# Interface mutations in a minibinder against the copper chaperone PCu(A)C

The target is the copper chaperone PCu(A)C from Erythrobacteraceae.

Target sequence: MGDGIFRLVGGTLALLAMMAVPSAAHHSFAMFDGEREIELAGTVREFQWANPHTWVQLDVTANGRSTMWSIEGRSPNVLARRGWNRLTLRPGDRVTLTVHPLKDGRPGGAIISVRFADGRVLNADTPTAVDTNEEGPR

Starting binder sequence: SLEVRVKASKKGVESVEVEGLNSSVEEVLIDFSKYKDENGNEMLHVEVEVELKNGKIKYAEKSFPLGEDPQEFTFTVDLDNQ

Predicted structure:
Amino acid sequence: MGDGIFRLVGGTLALLAMMAVPSAAHHSFAMFDGEREIELAGTVREFQWANPHTWVQLDVTANGRSTMWSIEGRSPNVLARRGWNRLTLRPGDRVTLTVHPLKDGRPGGAIISVRFADGRVLNADTPTAVDTNEEGPR
Amino acid sequence: SLEVRVKASKKGVESVEVEGLNSSVEEVLIDFSKYKDENGNEMLHVEVEVELKNGKIKYAEKSFPLGEDPQEFTFTVDLDNQ
């Protein structure tokens, strides 16, 4: 359940002197290759509906070998706006995930969408191909 | 770039300021959620979605540690208009 939301509609230019003393835990999307999309067909082993990010543990079997992929998703608030809930993926579901893979080749990525066995597709990210996450203060 | 400044403590978010809005921006949505990290520290997770008039959506997110006294946290969202 979301803890809060602030909405601002319309474009108004505001100039404010910034006084920041940040000490922040950084999450960077730079580890994901935003220029690549791959499909991963597998069986859901776990769907973690938690803040700050959701996670899918996907068991991908090819040529008799099973590899566990850890796929990061947006927060529950963001996914809920896209039609997800804590029951959208269940252990045992056979799905195909489209993801931005990790640049370093480990079995992981950031979810773009899920295709279910019946062919229904549910989006997990916006249509922009590249998300940037700014590191903390300068 | 769009700059987001949040003033918050363990008691909650006190203020949110947004700088760098321009005529290309249709809507800004800012989500706040709290969680505890693996060491038990209270954290504020901030997610920003910016809808541009050309239909593009830009995102940024960041987590900040919360204390008893309010602190200001800042981060930016790149509004690539190309």

All structures and binding outcomes described here are computational predictions, and none has been measured.

## Binder strands 3 and 5 and their surroundings

The Arg5Tyr + Gly20Leu + Lys34Asn variant shows essentially unchanged predicted binding. Binder position 34 loses a backbone hydrogen bond to target Asp3, and all three new residues only graze the target. The shifted pose adds packing against target Val78 and Pro22, which may compensate. The starting binder remains the template, the best design so far, on which each variant is built.

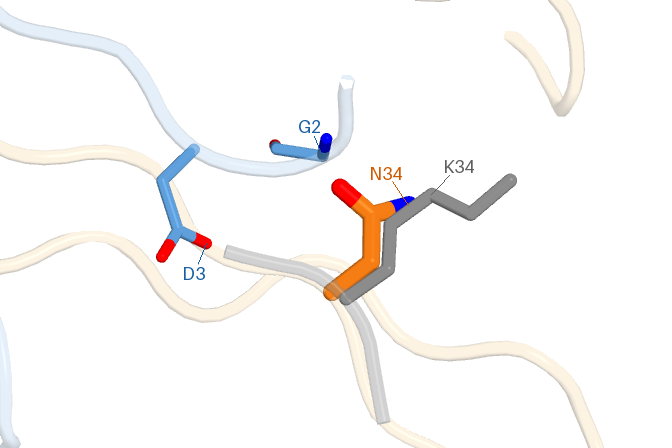
Lys34Asn with target Gly2 and Asp3; in close-ups, old side chains are gray, new ones orange and target residues blue. Throughout, dashed lines are the polar contacts of just the one model drawn; a bond that most other predictions lack is treated as absent in the text.

The Phe32His + Ser33Lys + Glu61Arg mutations severely compromise predicted affinity, and no reliable pose emerges. In the template, binder Phe32 pairs with the backbone of target Gly4, and binder Ser33 hydrogen-bonds to target Asn51. Binder Glu61 lies against target His27, Phe29 and His53, hydrogen-bonding to the last. A longer, positive arginine may suit this site poorly, although its effect is not isolated.

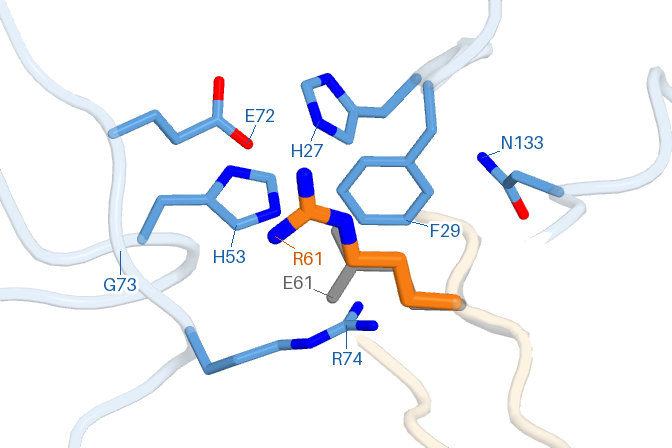
Glu61Arg with target His27, Phe29, His53 and Arg74.

The effect of Ile30Val + Asp31Trp + Glu61Thr on modelled target engagement is a large reduction, with the binder's placement left uncertain. Valine shortens a side chain that rests on target Phe6, tryptophan cannot keep the aspartate's salt bridge to target Arg81, and threonine may not reach target His53. Any of these could contribute.

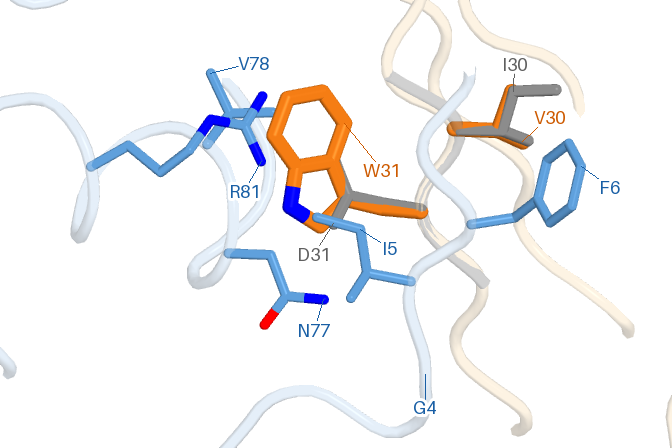
Asp31Trp + Ile30Val with target Ile5, Phe6, Asn77 and Arg81.

Assuming the binder acquires Val28Ile + Pro65Ser + Glu72Arg, the complex is predicted to be about as stable as before. Isoleucine, β-branched like valine, preserves both backbone pairing and packing with target Leu8. Binder position 65 stays unengaged, while position 72 trades a glancing contact with target Val21 for packing against target Met19. The template is retained.

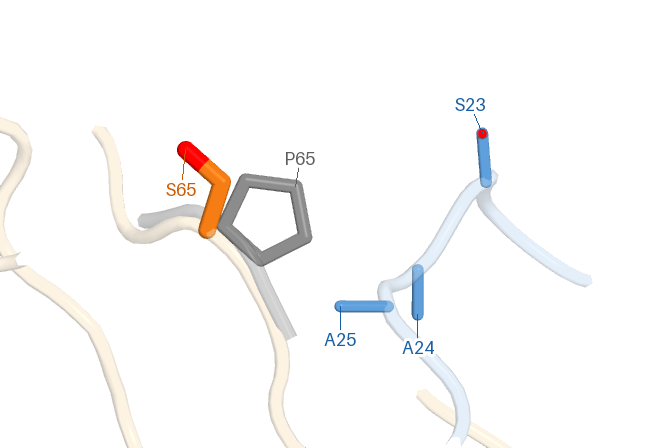
Pro65Ser with target Ser23, Ala24 and Ala25.

Should Leu21His + Ile30Gly + Tyr35Leu be adopted, the target is expected to be held far more weakly. The original side chains meet target Leu8, Phe6 and the Asn51–Pro52 loop, respectively. The variant has no dependable pose, plausibly because it disturbs three packing sites at once and puts a flexible glycine into strand 3.

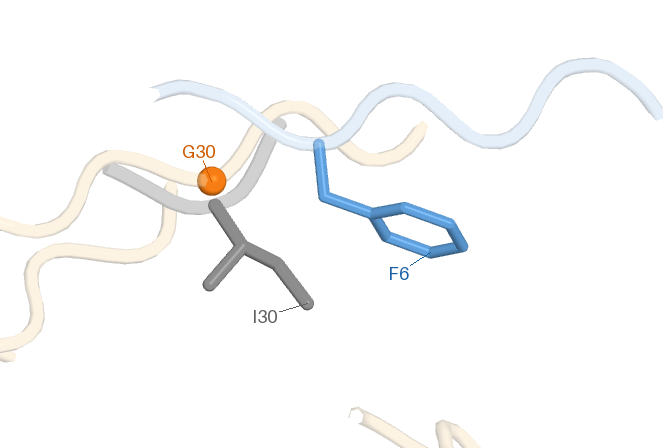
Ile30Gly with target Phe6.

The Val18Ala + Glu61Ala + Glu72Leu variant shows greatly reduced predicted binding and cannot be placed reliably. Binder Val18 and Glu72 only brush the target in the template. The likeliest cause is therefore the truncation of binder Glu61, since alanine offers little packing and no side-chain hydrogen bond to target His53.

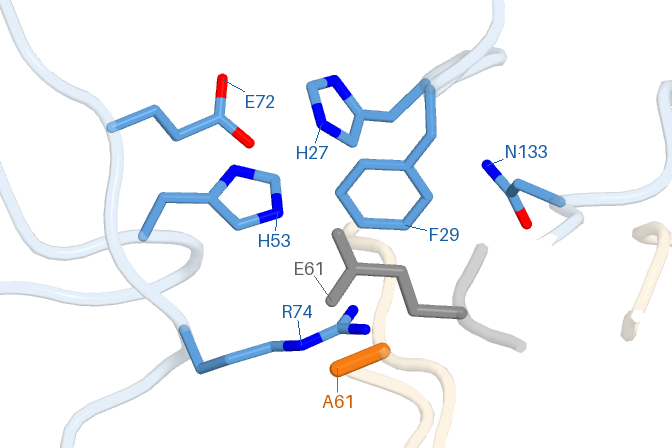
Glu61Ala with target His27, Phe29 and His53.

The Leu21Ile + Phe64Pro + Pro65Ile mutations sharply lower computed affinity and leave the pose unresolved. Of these binder residues, only Leu21 has a steady partner, target Leu8, so contacts explain little. Proline lacks a backbone amide hydrogen and may disrupt strand 5 when placed at position 64.

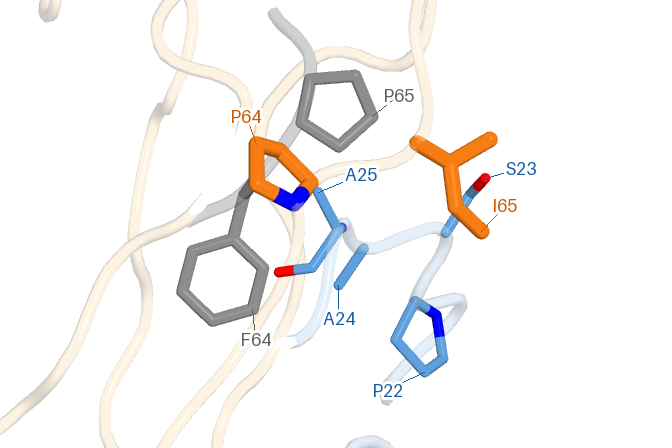
Pro65Ile + Phe64Pro with target Pro22 through Ala25.

With Val25Tyr + His45Tyr + Phe64Val, modelled engagement falls far below that of the template, and no clear pose results. Binder His45 ordinarily rests against target Pro52, whereas binder Val25 and Phe64 make little or no contact. A larger ring at position 45 might crowd the target loop, but the other mutations cannot be excluded.

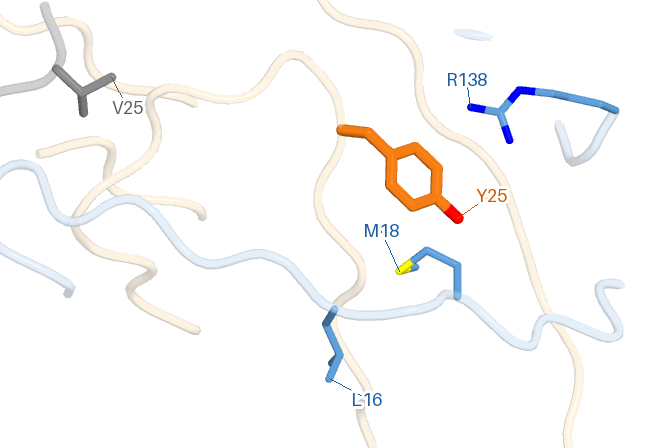
Val25Tyr with target Leu16, Met18 and Arg138.

Assuming the binder acquires Arg5Ile + Ser33His + Lys62Ala, the complex is predicted to be less stable, with uncertain geometry. Binder Arg5 has no steady partner, but Ser33 hydrogen-bonds to target Asn51 and binder Lys62 leans on target Ala24. Histidine may be too bulky at position 33, as lysine may have been earlier, and alanine offers less packing surface.

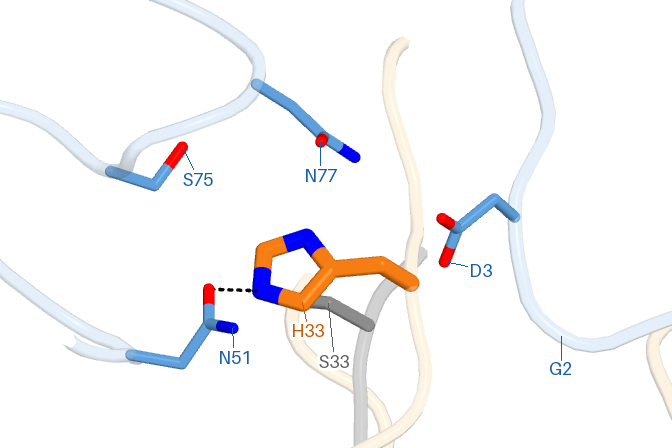
Ser33His with target Asn51, Ser75 and Asn77.

Should Tyr35Trp + Ala60Ser + Glu61Leu be adopted, the predicted hold on the target is much weaker, with no trustworthy pose. Tryptophan enlarges the ring beside target Asn51 and Pro52, while binder Ala60 has no contact to lose. Leucine approximates glutamate in size but cannot hydrogen-bond to target His53, suggesting that bulk alone is insufficient there.

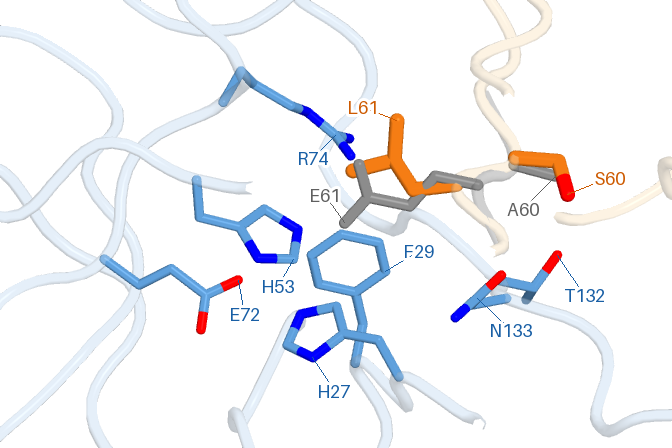
Glu61Leu + Ala60Ser with target His27, Phe29, His53 and Arg74.

## The binder sheet facing target Arg74, Arg81 and Arg82

The Glu47Asp + Lys62Glu variant shows improved predicted binding and becomes the template. In a shifted pose, the shorter binder Asp47 keeps the hydrogen bond to target Ser75 and adds a salt bridge to target Arg74 and packing against target Val78. Binder Glu62 only skims target Ala24 through His26, and binder Ile57 leaves target Thr126. The new bridge and a more negative binder may both suit this arginine-rich surface, but the two mutations are not tested separately.

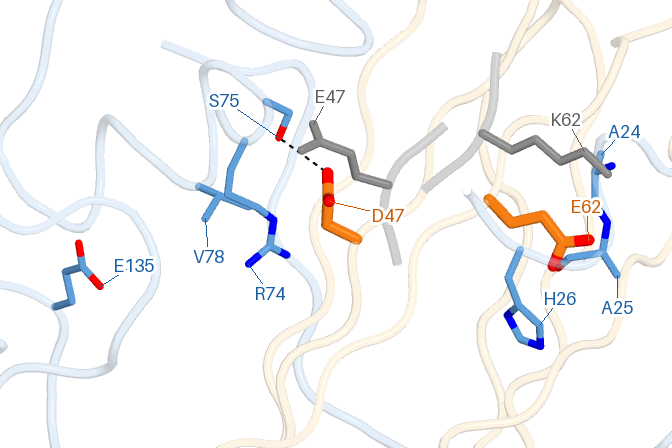
Lys62Glu + Glu47Asp with target Ala24, His26, Arg74, Ser75 and Val78.

The Glu49Leu + Glu62Arg mutations strongly compromise predicted affinity and yield no convincing pose. In the template, binder Glu49 forms salt bridges with target Arg74, Arg81 and Arg82. Leucine cannot pair with any of them, and arginine at binder position 62 adds positive charge, so lost charge complementarity is a plausible cause.

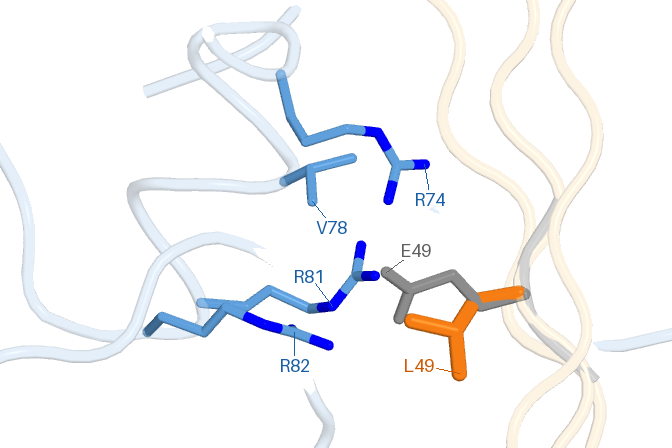
Glu49Leu with target Arg74, Val78, Arg81 and Arg82.

With Tyr35Phe + Tyr59Phe + Glu62Val, computed engagement is comparable to that of the template, which is kept. Binder Phe35 still covers target Asn51 and Pro52, so the hydroxyl appears dispensable. As the pose shifts, binder position 59 loses its hydrogen bond to the backbone of target Asp125 but contacts target Phe29 as well as Arg74. Binder Val62 settles against target Ala24 and His26. These gains and losses may balance.

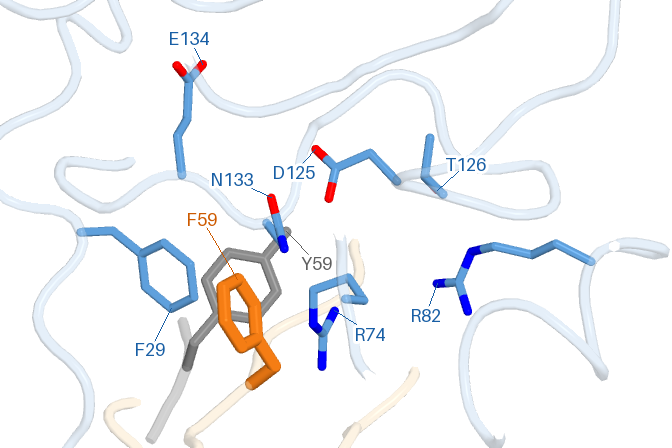
Tyr59Phe with target Phe29, Arg74 and Asp125.

Assuming the binder acquires Leu29Ile + Asn41Gln + Tyr59Pro, the modelled complex is more stable, and all three mutations are carried forward. Binder position 29, by now against target Arg81, keeps that contact, and position 41 remains unengaged. Binder Pro59 gives up the tyrosine's contacts with target Arg74 and Asp125 and meets target Pro127. Proline is usually unfavorable in a strand, but its compact ring may permit a better fit in the shifted pose.

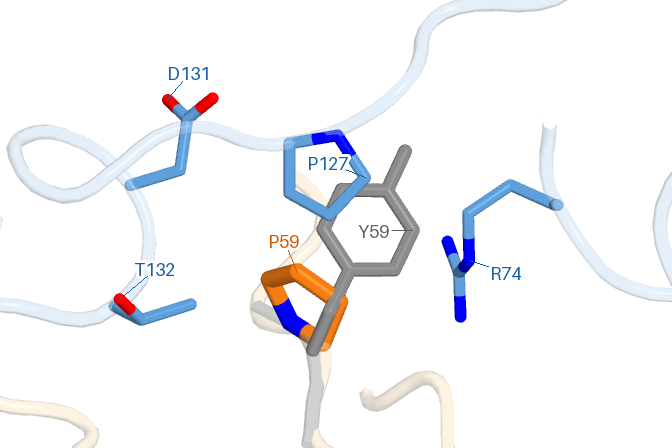
Tyr59Pro with target Arg74, Pro127, Asp131 and Thr132.

## The target's Asn51–His53 loop and the interface rim

Should Leu21Ile + Ser33Gly + Lys34Leu be adopted, the target is predicted to be held more tightly, making this the next template. Glycine forfeits the serine's hydrogen bond to target Asn51, binder position 34 only grazes that residue before and after, and position 21 has no steady partner. However, the pose moves, giving binder Phe32 a backbone hydrogen bond to target Asn77 and bringing binder Phe73 against target Pro22. Removing the side chain at position 33 may ease this rearrangement.

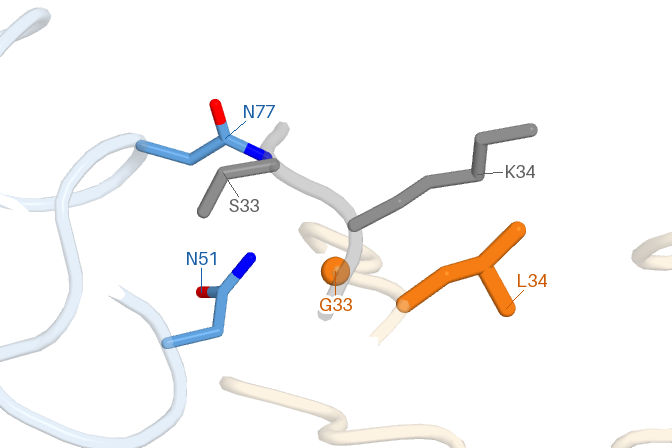
Lys34Leu + Ser33Gly with target Asn51 and Asn77.

The Lys7Leu + Asp69Glu + Phe73Ser variant shows about the same predicted binding and is not retained. Binder positions 7 and 69 make no steady contact, and serine loses the phenylalanine's packing against target Pro22. A shift in pose may offset this, as binder Pro59 gains packing with target Pro127 and Asp131, and binder Asp78 hydrogen-bonds to target Asn133.

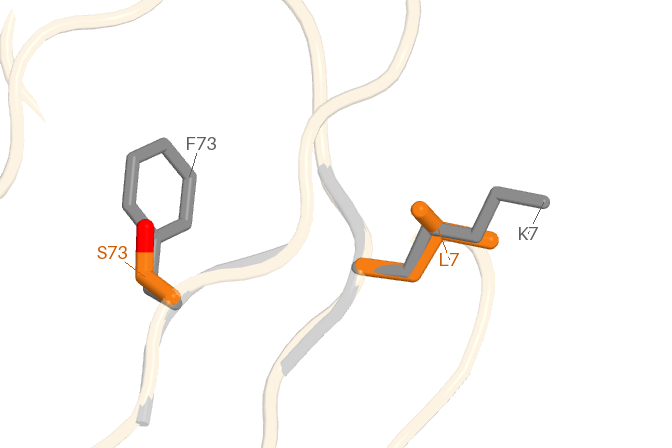
Phe73Ser + Lys7Leu, with no target residue near enough to draw.

The Glu49Gln + Glu61Leu mutations greatly reduce expected affinity, leaving no well-defined pose. Glutamine keeps the shape of binder Glu49 but lacks the charge that pairs with the target arginines. Leucine removes the carboxylate of binder Glu61, which now bridges to target Arg74 as well as hydrogen-bonding to target His53. One or both acids therefore appear important.

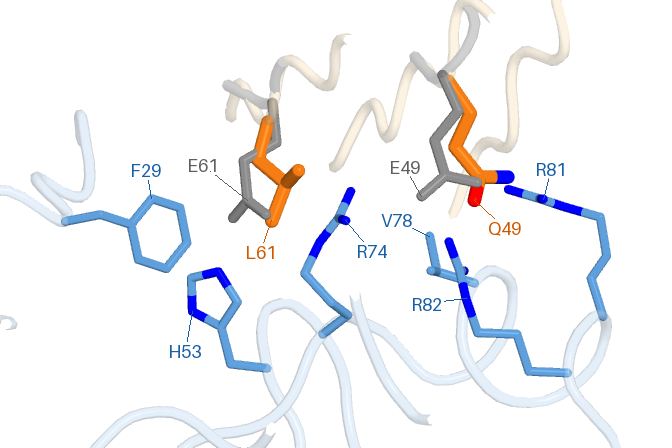
Glu61Leu + Glu49Gln with target His53, Arg74, Arg81 and Arg82.

The effect of Ser1Asn + Glu68Asp + Phe75Val on predicted engagement is an improvement, and the mutations are kept. None of these positions contacts the target steadily before or after, so any influence is presumably indirect. In the shifted pose, binder Lys58 hydrogen-bonds to the backbone of target Asp131, and binder Pro59 gains packing against target Pro127 and Asp131.

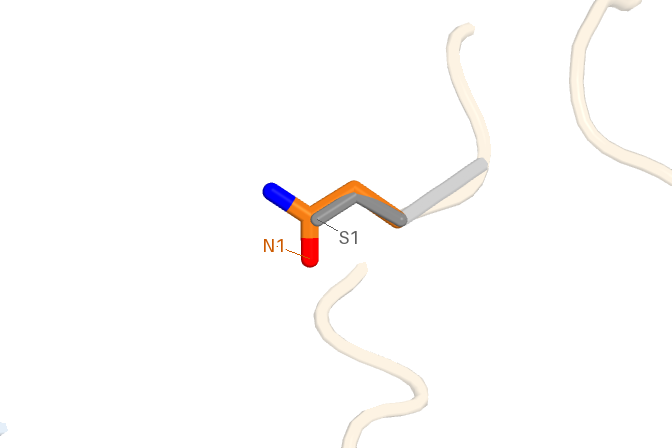
Ser1Asn, with no target residue near enough to draw.

## The assembled interface

This last variant is the best overall, with a confidently modelled interface and far better predicted binding than the starting binder. It carries Ser1Asn + Leu21Ile + Leu29Ile + Ser33Gly + Lys34Leu + Asn41Gln + Glu47Asp + Tyr59Pro + Lys62Glu + Glu68Asp + Phe75Val.

Final binder sequence: NLEVRVKASKKGVESVEVEGINSSVEEVIIDFGLYKDENGQEMLHVDVEVELKNGKIKPAEESFPLGDDPQEFTVTVDLDNQ

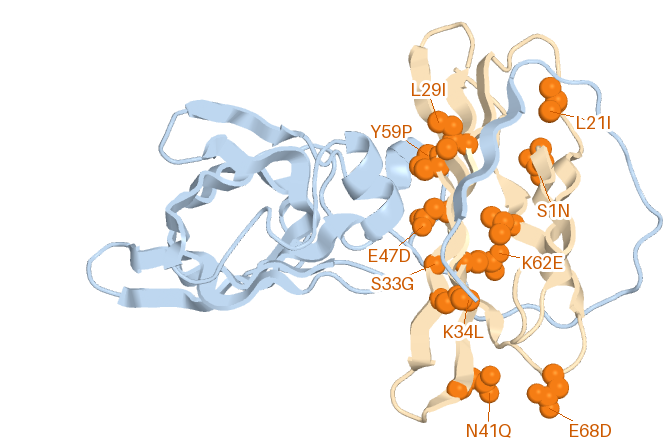
The final complex, with the target pale blue, the binder pale orange and side chains that differ from the start as orange spheres.

The predictions chiefly favor an acidic binder sheet, with Asp31, Asp47, Glu49 and Glu61 facing the target's Arg74, Arg81 and Arg82. Binder Glu61 also fits against target His27, Phe29 and His53. Every variant replacing binder Asp31, Glu49 or Glu61 fares far worse, although always with other mutations present.

Around these charges, the models favor tyrosine or phenylalanine at binder position 35 and histidine at 45, both against target Pro52. They also favor an aliphatic residue at 29 against target Arg81, a small residue at 33, and proline at 59 against target Pro127, with binder Lys58 hydrogen-bonding nearby. Binder position 62 accommodates glutamate or valine, and the initial strand pairing with target Gly4 through Gly10 is absent from the final interface. The predictions argue against neutralizing or reversing the central acids and, more tentatively, against bulky residues at binder positions 33 and 45, glycine at 30 and proline at 64.